Target, dihydrofolate reductase from Bacteroidota: MQSRKLKLYIACSLNGYIADADGSVAFLEKVPNPEGLDYGYATFYDTIDTTIQGFTTYQQIIEWDIPFPYQGKKNYVFTNRKVQSESTDVTFVTEDHAGFLQNLKKQDGGDIWLIGGGRLNQFCLDHGLIDEMNTFIMPILLPNGIPMFAQFLEETDLKLISQETYSNGVVRLNYKLDNGKI

Starting minibinder: SRRMRRRIRRLYIQAKHWLQAYMAGLSPEQKREAEERYEEILRTATSKRDFKRRFKELVREALEEARQ

Backbone model:
Amino acid sequence: MQSRKLKLYIACSLNGYIADADGSVAFLEKVPNPEGLDYGYATFYDTIDTTIQGFTTYQQIIEWDIPFPYQGKKNYVFTNRKVQSESTDVTFVTEDHAGFLQNLKKQDGGDIWLIGGGRLNQFCLDHGLIDEMNTFIMPILLPNGIPMFAQFLEETDLKLISQETYSNGVVRLNYKLDNGKI
Amino acid sequence: SRRMRRRIRRLYIQAKHWLQAYMAGLSPEQKREAEERYEEILRTATSKRDFKRRFKELVREALEEARQ
Repeated sequence: MQSRKLKLYIACSLNGYIADADGSVAFLEKVPNPEGLDYGYATFYDTIDTTIQGFTTYQQIIEWDIPFPYQGKKNYVFTNRKVQSESTDVTFVTEDHAGFLQNLKKQDGGDIWLIGGGRLNQFCLDHGLIDEMNTFIMPILLPNGIPMFAQFLEETDLKLISQETYSNGVVRLNYKLDNGKI
Repeated sequence: SRRMRRRIRRLYIQAKHWLQAYMAGLSPEQKREAEERYEEILRTATSKRDFKRRFKELVREALEEARQ
């Protein structure tokens, strides 16, 4: 039986930013995509049955007043705020975030998508919860921005398990993280 | 205006990955049609509000098609 994995699937600049300083992903538009590449998104999306995201990321979705995008998945929003959800689309996790995620990874099911943002990414990294990083390196350097990990405190070893280059200069790097040493 | 076009393009980028999730239940032909409509919204939207309104309609129709 193969255990479910918590996967980071994310685009960044070559120098490690996932958003411009104002939180916008406008830098992605500077990378032309005339072939309509999905960078393997459809295949990735079929591997997951669960998403996790921070409250700020959730608020961006709600601001648009649209149906929740990840319908049919189990969707969790991590926050320290007292929130009572009336939505059937998300469950708010308000305490014991590490214990909740550790238990979630022990359950049977598909993989878990770590959507972000940088604070939840860092939290998951710090607790050894990230199993794979599927990073799409955009061929651009940003002078500043939001880092993929909000506060990186120690070295983490990575093992490259697959890679792909695209005709527009994007590079996918899929890394396995070694969480079993402790 | 160029400023309005930049603002609309920013909305386009932000919403594009959500559109991919909404399209997960569509056939390849339906996905292609939805993407073409999304690009048309980018080209022809006149305001932030116009873009969001037309995007919400596209999403509603994609979800309805996925149930069929």

All structures and outcomes below were computed by structure prediction, and none was measured in an experiment.

## Variant 1: positions 9, 20 and 31

Editing Arg9 to Lys, Gln20 to Asn and Lys31 to Gln lowered predicted affinity relative to the starting binder, which served as the template. Arg9 had formed a salt bridge with target Glu29, Gln20 had rested against target Tyr41, and Lys31 had made no steady contact. The variant could not be placed reliably, but the shorter side chains at 9 and 20 may have reached their partners less well.

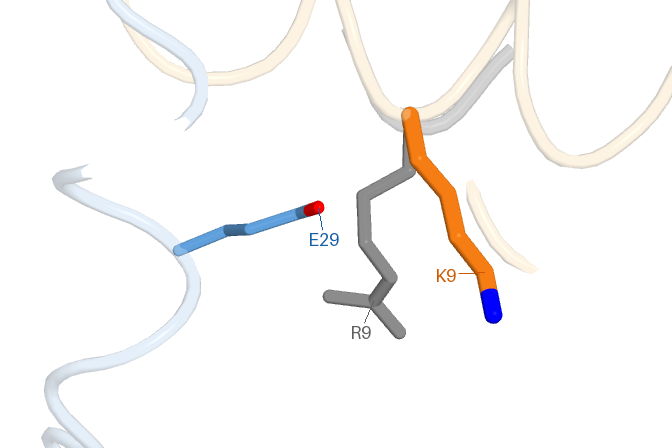
Arg9 to Lys near target Glu29, with the variant overlaid on the template's pose (old side chain gray, new orange, target residues blue). Here and below, any dashes link polar atoms that lie close in one sampled model; the text counts only contacts that most of the models share.

## Variant 2: position 55

Phe55 to Ile made the modelled interaction much weaker. In the template, this ring on helix 3 lay against target Trp64 and Ile66. No dependable complex emerged with isoleucine, suggesting that a branched aliphatic group could not replace the broad aromatic face.

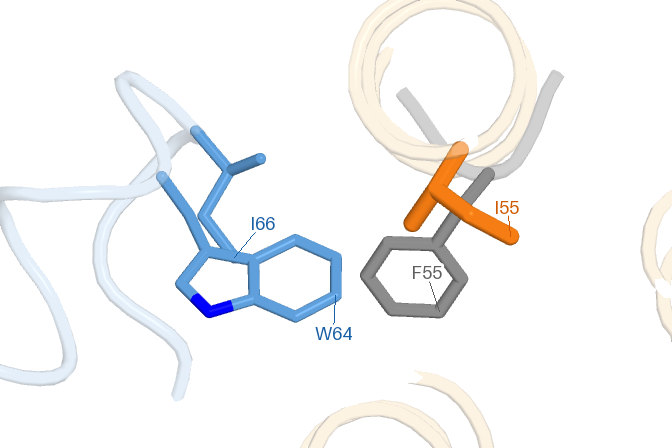
Phe55 to Ile beside target Trp64 and Ile66.

## Variant 3: positions 17, 18 and 21

His17 to Ile, Trp18 to Leu and Ala21 to Pro were together predicted to be deleterious. Trp18 had spanned target Gln60, Ile61, Trp64, Ile66 and Pro69. Ala21 had sat against target Pro69 and Tyr70, while His17 had only grazed the surface. The new contacts were uncertain, but leucine offers less surface than tryptophan, and proline may have distorted helix 1.

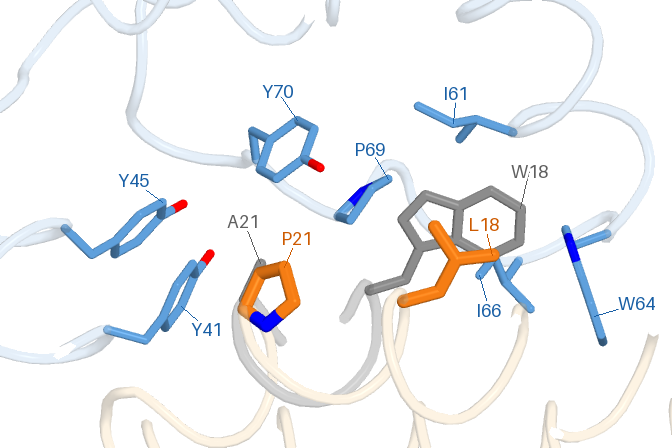
Trp18 to Leu and Ala21 to Pro, with target Ile61, Trp64, Ile66, Pro69 and Tyr70.

## Variant 4: positions 52 and 63

With Lys52 to Ile and Leu63 to Arg, the modelled interface deteriorated. Lys52 had leaned on target Trp64, and Leu63 on target Pro67. The binder's position became unclear; losing a lysine beside an aromatic ring or adding charge at a nonpolar contact could each have contributed.

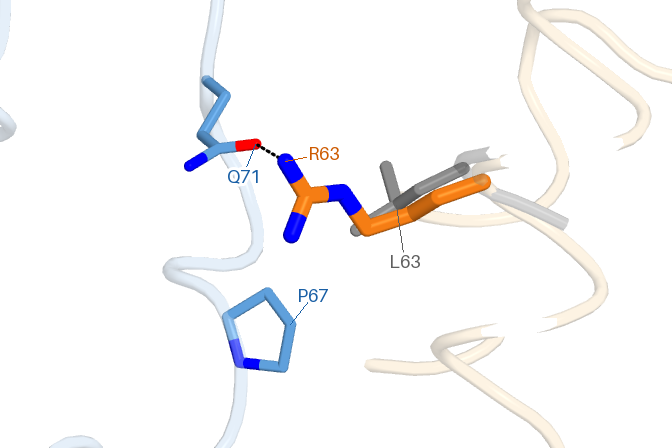
Leu63 to Arg near target Pro67 and Gln71.

## Variant 5: positions 9, 11 and 13

Predicted affinity was lower after Arg9 to Tyr, Leu11 to Lys and Ile13 to Glu. Leu11 had contacted target Trp64, and Ile13 target Val25 and Glu29. Although no trustworthy arrangement was found, charge offered a plausible explanation: the edits removed Arg9's salt bridge, put an acid near target Glu29 and made a hydrophobic contact polar.

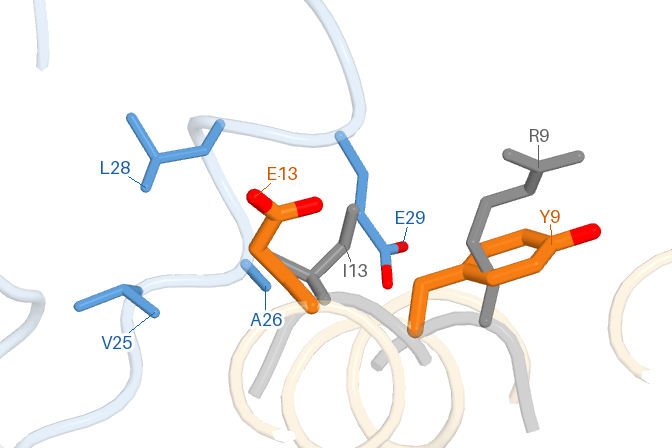
Ile13 to Glu and Arg9 to Tyr, with target Val25, Ala26, Leu28 and Glu29.

## Variant 6: positions 20 and 52

Gln20 to Met with Lys52 to Trp was predicted to be strongly deleterious. The original residues had touched target Tyr41 and Trp64, respectively, and their replacements could not be located with confidence. A bulky indole may have crowded target Trp64, though the edits were not tested separately.

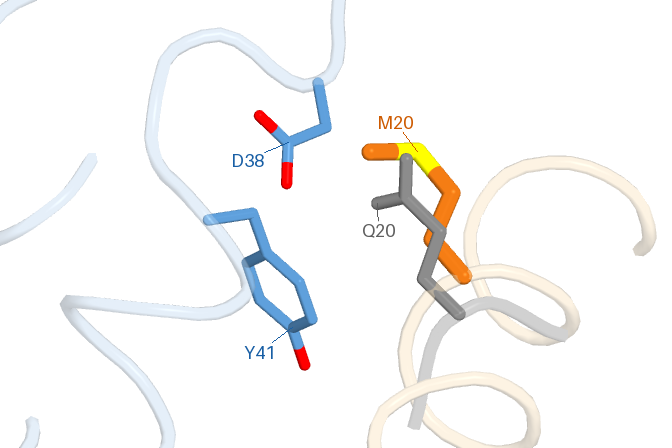
Gln20 to Met near target Asp38 and Tyr41.

## Variant 7: positions 21, 52 and 59

The combination of Ala21 to Ser, Lys52 to Glu and Val59 to Phe gave much lower predicted affinity. Its geometry was unresolved, leaving several possible causes. Serine added polarity where alanine had met target Pro69 and Tyr70, glutamate reversed the charge beside target Trp64, and phenylalanine added bulk where valine had met target Pro67.

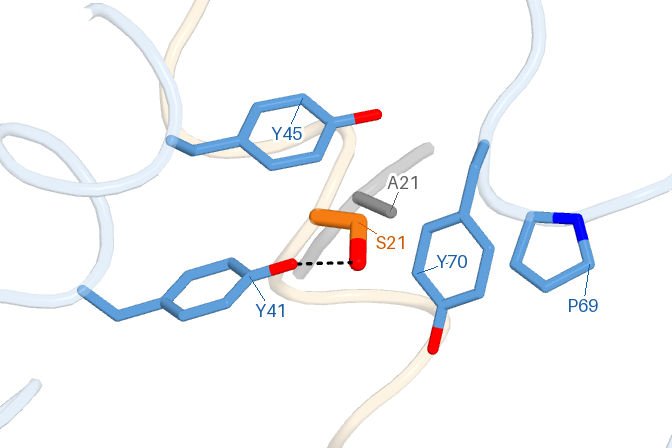
Ala21 to Ser among target Tyr41, Tyr45, Pro69 and Tyr70.

## Variant 8: positions 14, 20 and 51

Gln14 to Arg, Gln20 to Met and Phe51 to Leu weakened the modelled interaction. Gln14 and Phe51 had both bordered target Trp64, and Gln20 had met target Tyr41. Disturbed packing around that tryptophan was a possible cause, but the predicted complex was too uncertain to show it.

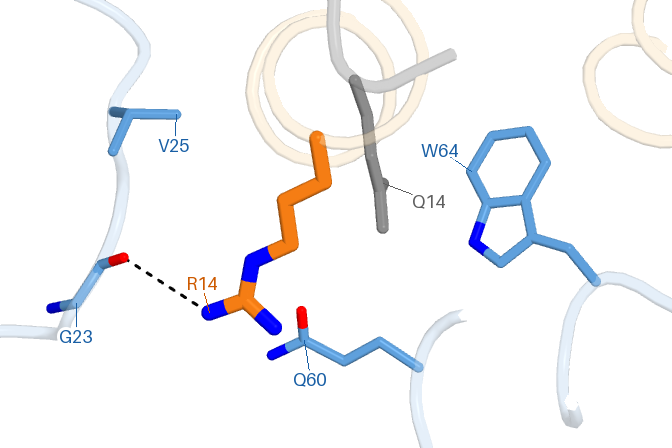
Gln14 to Arg with target Gly23, Val25, Gln60 and Trp64.

## Variant 9: position 22

On its own, Tyr22 to Leu lowered predicted affinity. The tyrosine had lain along the target loop from Ile66 to Pro69, hydrogen bonding to the backbone of Pro67. Leucine lacks both the ring and the hydroxyl, which probably explained why the variant found no convincing placement.

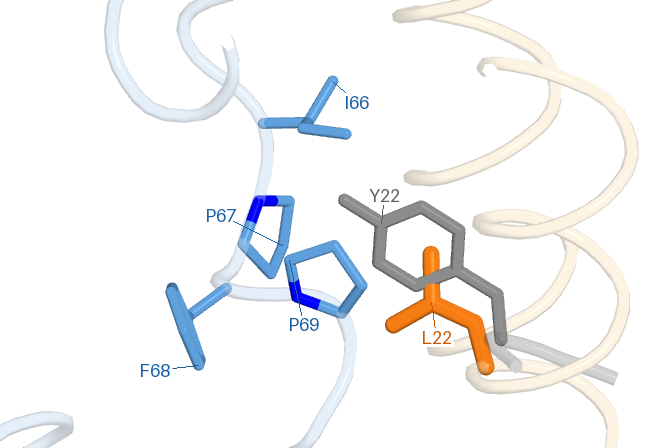
Tyr22 to Leu against target Ile66, Pro67, Phe68 and Pro69.

## Variant 10: positions 14, 15 and 56

After Gln14 to Trp, Ala15 to Met and Lys56 to His, the modelled interface deteriorated sharply. Gln14 and Ala15 had abutted target Trp64, and Lys56 had formed a salt bridge with target Asp65. New contacts could not be assigned. The larger residues may have overfilled the space by the target's tryptophan, and the mostly uncharged histidine would be a poor partner for aspartate.

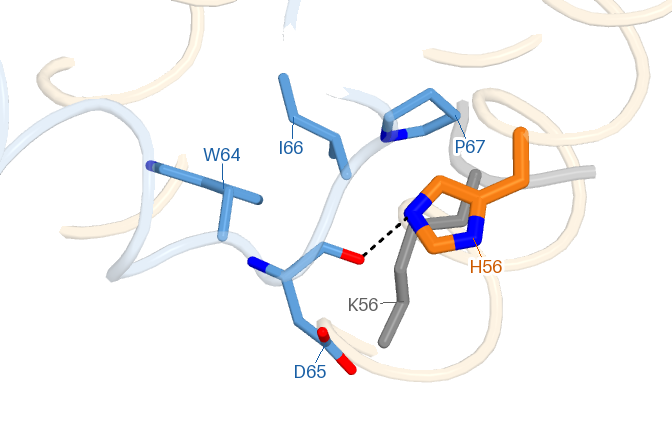
Lys56 to His beside target Trp64, Asp65, Ile66 and Pro67.

## Variant 11: position 10

Arg10 to Lys was predicted to be neutral. Arginine had only brushed target Asp22, and lysine made similarly faint contact with target Asp22 and Ser24. Exchanging positive side chains at this peripheral site apparently mattered little, and the starting binder remained the template.

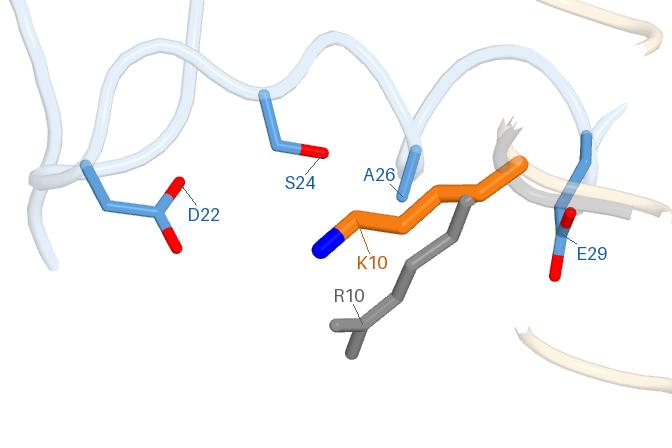
Arg10 to Lys near target Asp22, Ser24, Ala26 and Glu29.

## Variant 12: position 59

Val59 to Ala made the modelled interaction much stronger. Alanine kept the contact with target Pro67, while binder Lys56 gained packing against target Asp65 and a hydrogen bond to its backbone. Binder Tyr22 lost contact with target Ile66 and Phe68. The smaller side chain may have let helix 3 settle closer to the loop, consistent with the poor result of the variant carrying Phe59. The Ala59 variant became the template.

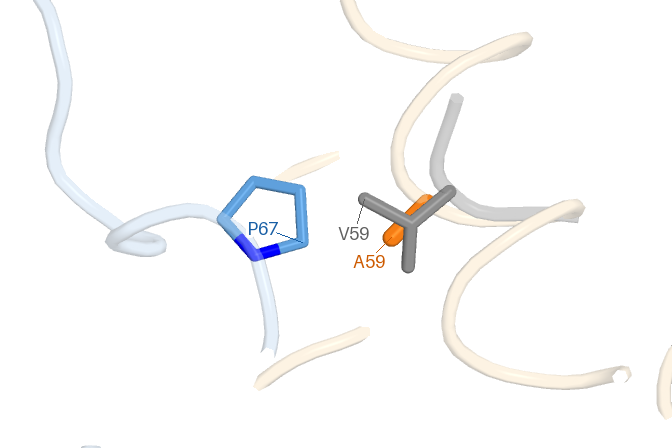
Val59 to Ala against target Pro67.

## Variant 13: positions 13 and 48

Ile13 to Ala with Lys48 to Pro gave higher predicted affinity. Isoleucine had contacted target Val25, Leu28 and Glu29, whereas alanine met target Val25 and Ala26. Target Glu29 lost its packing with binder Arg9 but gained contact with binder Tyr12 and a salt bridge with binder Lys16. Binder His17 also gained a hydrogen bond to target Tyr70.

Removing bulk at 13 may have allowed this rearrangement. Neither residue at 48 steadily touched the target, although proline could have acted through the binder's fold. Both edits entered the template.

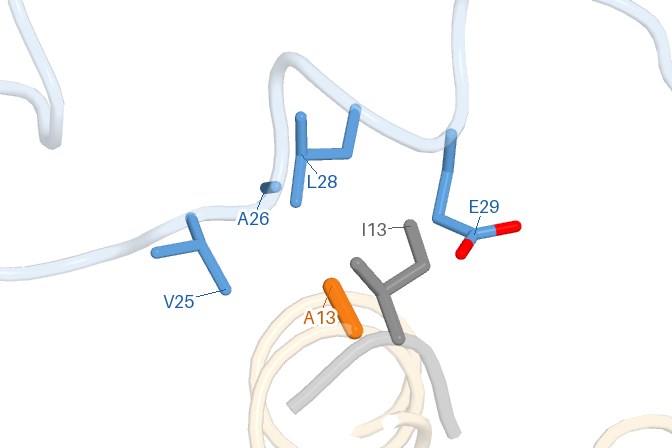
Ile13 to Ala with target Val25, Ala26, Leu28 and Glu29.

## Variant 14: positions 17, 38 and 55

With His17 to Val, Tyr38 to Leu and Phe55 to Tyr, the modelled interface improved. Tyr55 preserved the aromatic contact with target Trp64 and Ile66. Val17 gave up the hydrogen bond to target Tyr70 and only skimmed target Val25 and Leu28, while position 38 still made no steady contact. Elsewhere, binder Gln14 reached target Val25, and binder Leu63 reached target Gln71. The contacts did not reveal which edit was responsible, and all three were carried forward.

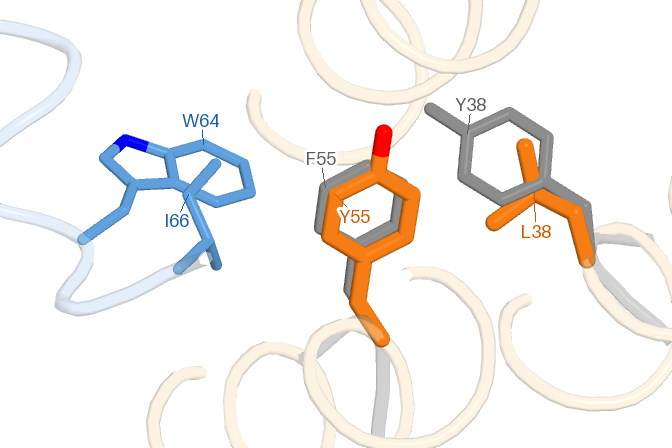
Phe55 to Tyr and Tyr38 to Leu, shown with target Trp64 and Ile66.

## Variant 15: positions 11 and 13

Leu11 to Phe with Ala13 to Leu gave much lower predicted affinity. Phe11 retained the contact with target Trp64, while position 13 shifted from target Val25 to Ala26, Leu28 and Glu29. Binder Tyr12 and Lys16 lost their contacts with target Glu29, including the salt bridge, although binder Arg9 regained packing there and binder Arg10 hydrogen bonded to target Ser24. Renewed bulk at 13 seemed to have undone the earlier rearrangement, but a contribution from Phe11 could not be excluded. Neither edit was kept.

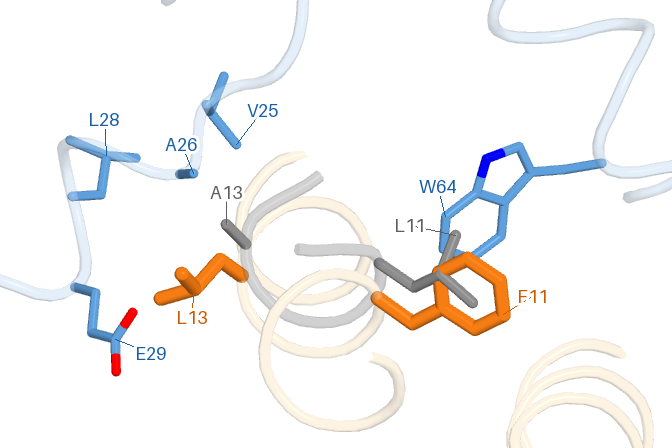
Ala13 to Leu and Leu11 to Phe, with target Val25, Ala26, Leu28, Glu29 and Trp64.

## Overall design and target preferences

Variant 14 ranked best, with much higher predicted affinity than the starting binder. It carried Ile13 to Ala, His17 to Val, Tyr38 to Leu, Lys48 to Pro, Phe55 to Tyr and Val59 to Ala.

Its sequence: SRRMRRRIRRLYAQAKVWLQAYMAGLSPEQKREAEERLEEILRTATSPRDFKRRYKELAREALEEARQ

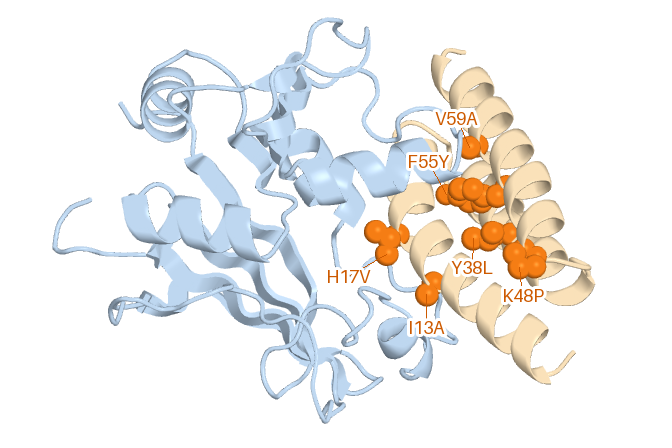
The final complex, with the target pale blue, the binder pale orange and side chains that differ from the start as orange spheres.

The predictions favored a binder that gripped the target from Trp64 to Pro69 with aromatic side chains: Trp18, Tyr22 with its hydrogen bond to the target backbone, and Phe or Tyr at 55. Binder Leu11, Gln14, Ala15, Phe51 and Lys52 completed the enclosure of target Trp64. Alanine was favored at 59, facing target Pro67, and probably at 13 and 21, where the evidence came only from combined edits. In the best model, binder Arg10, Lys16 and Lys56 supplied positive charges for target Asp22, Glu29 and Asp65, respectively.

Single edits indicated that the predictions disfavored aliphatic replacements for the rings at 22 and 55. Less certainly, combined edits argued against bulk at 13, 15 or 59, shrinking Trp18, replacing Gln20 or Lys52, and placing charge at nonpolar contacts such as 11 and 63.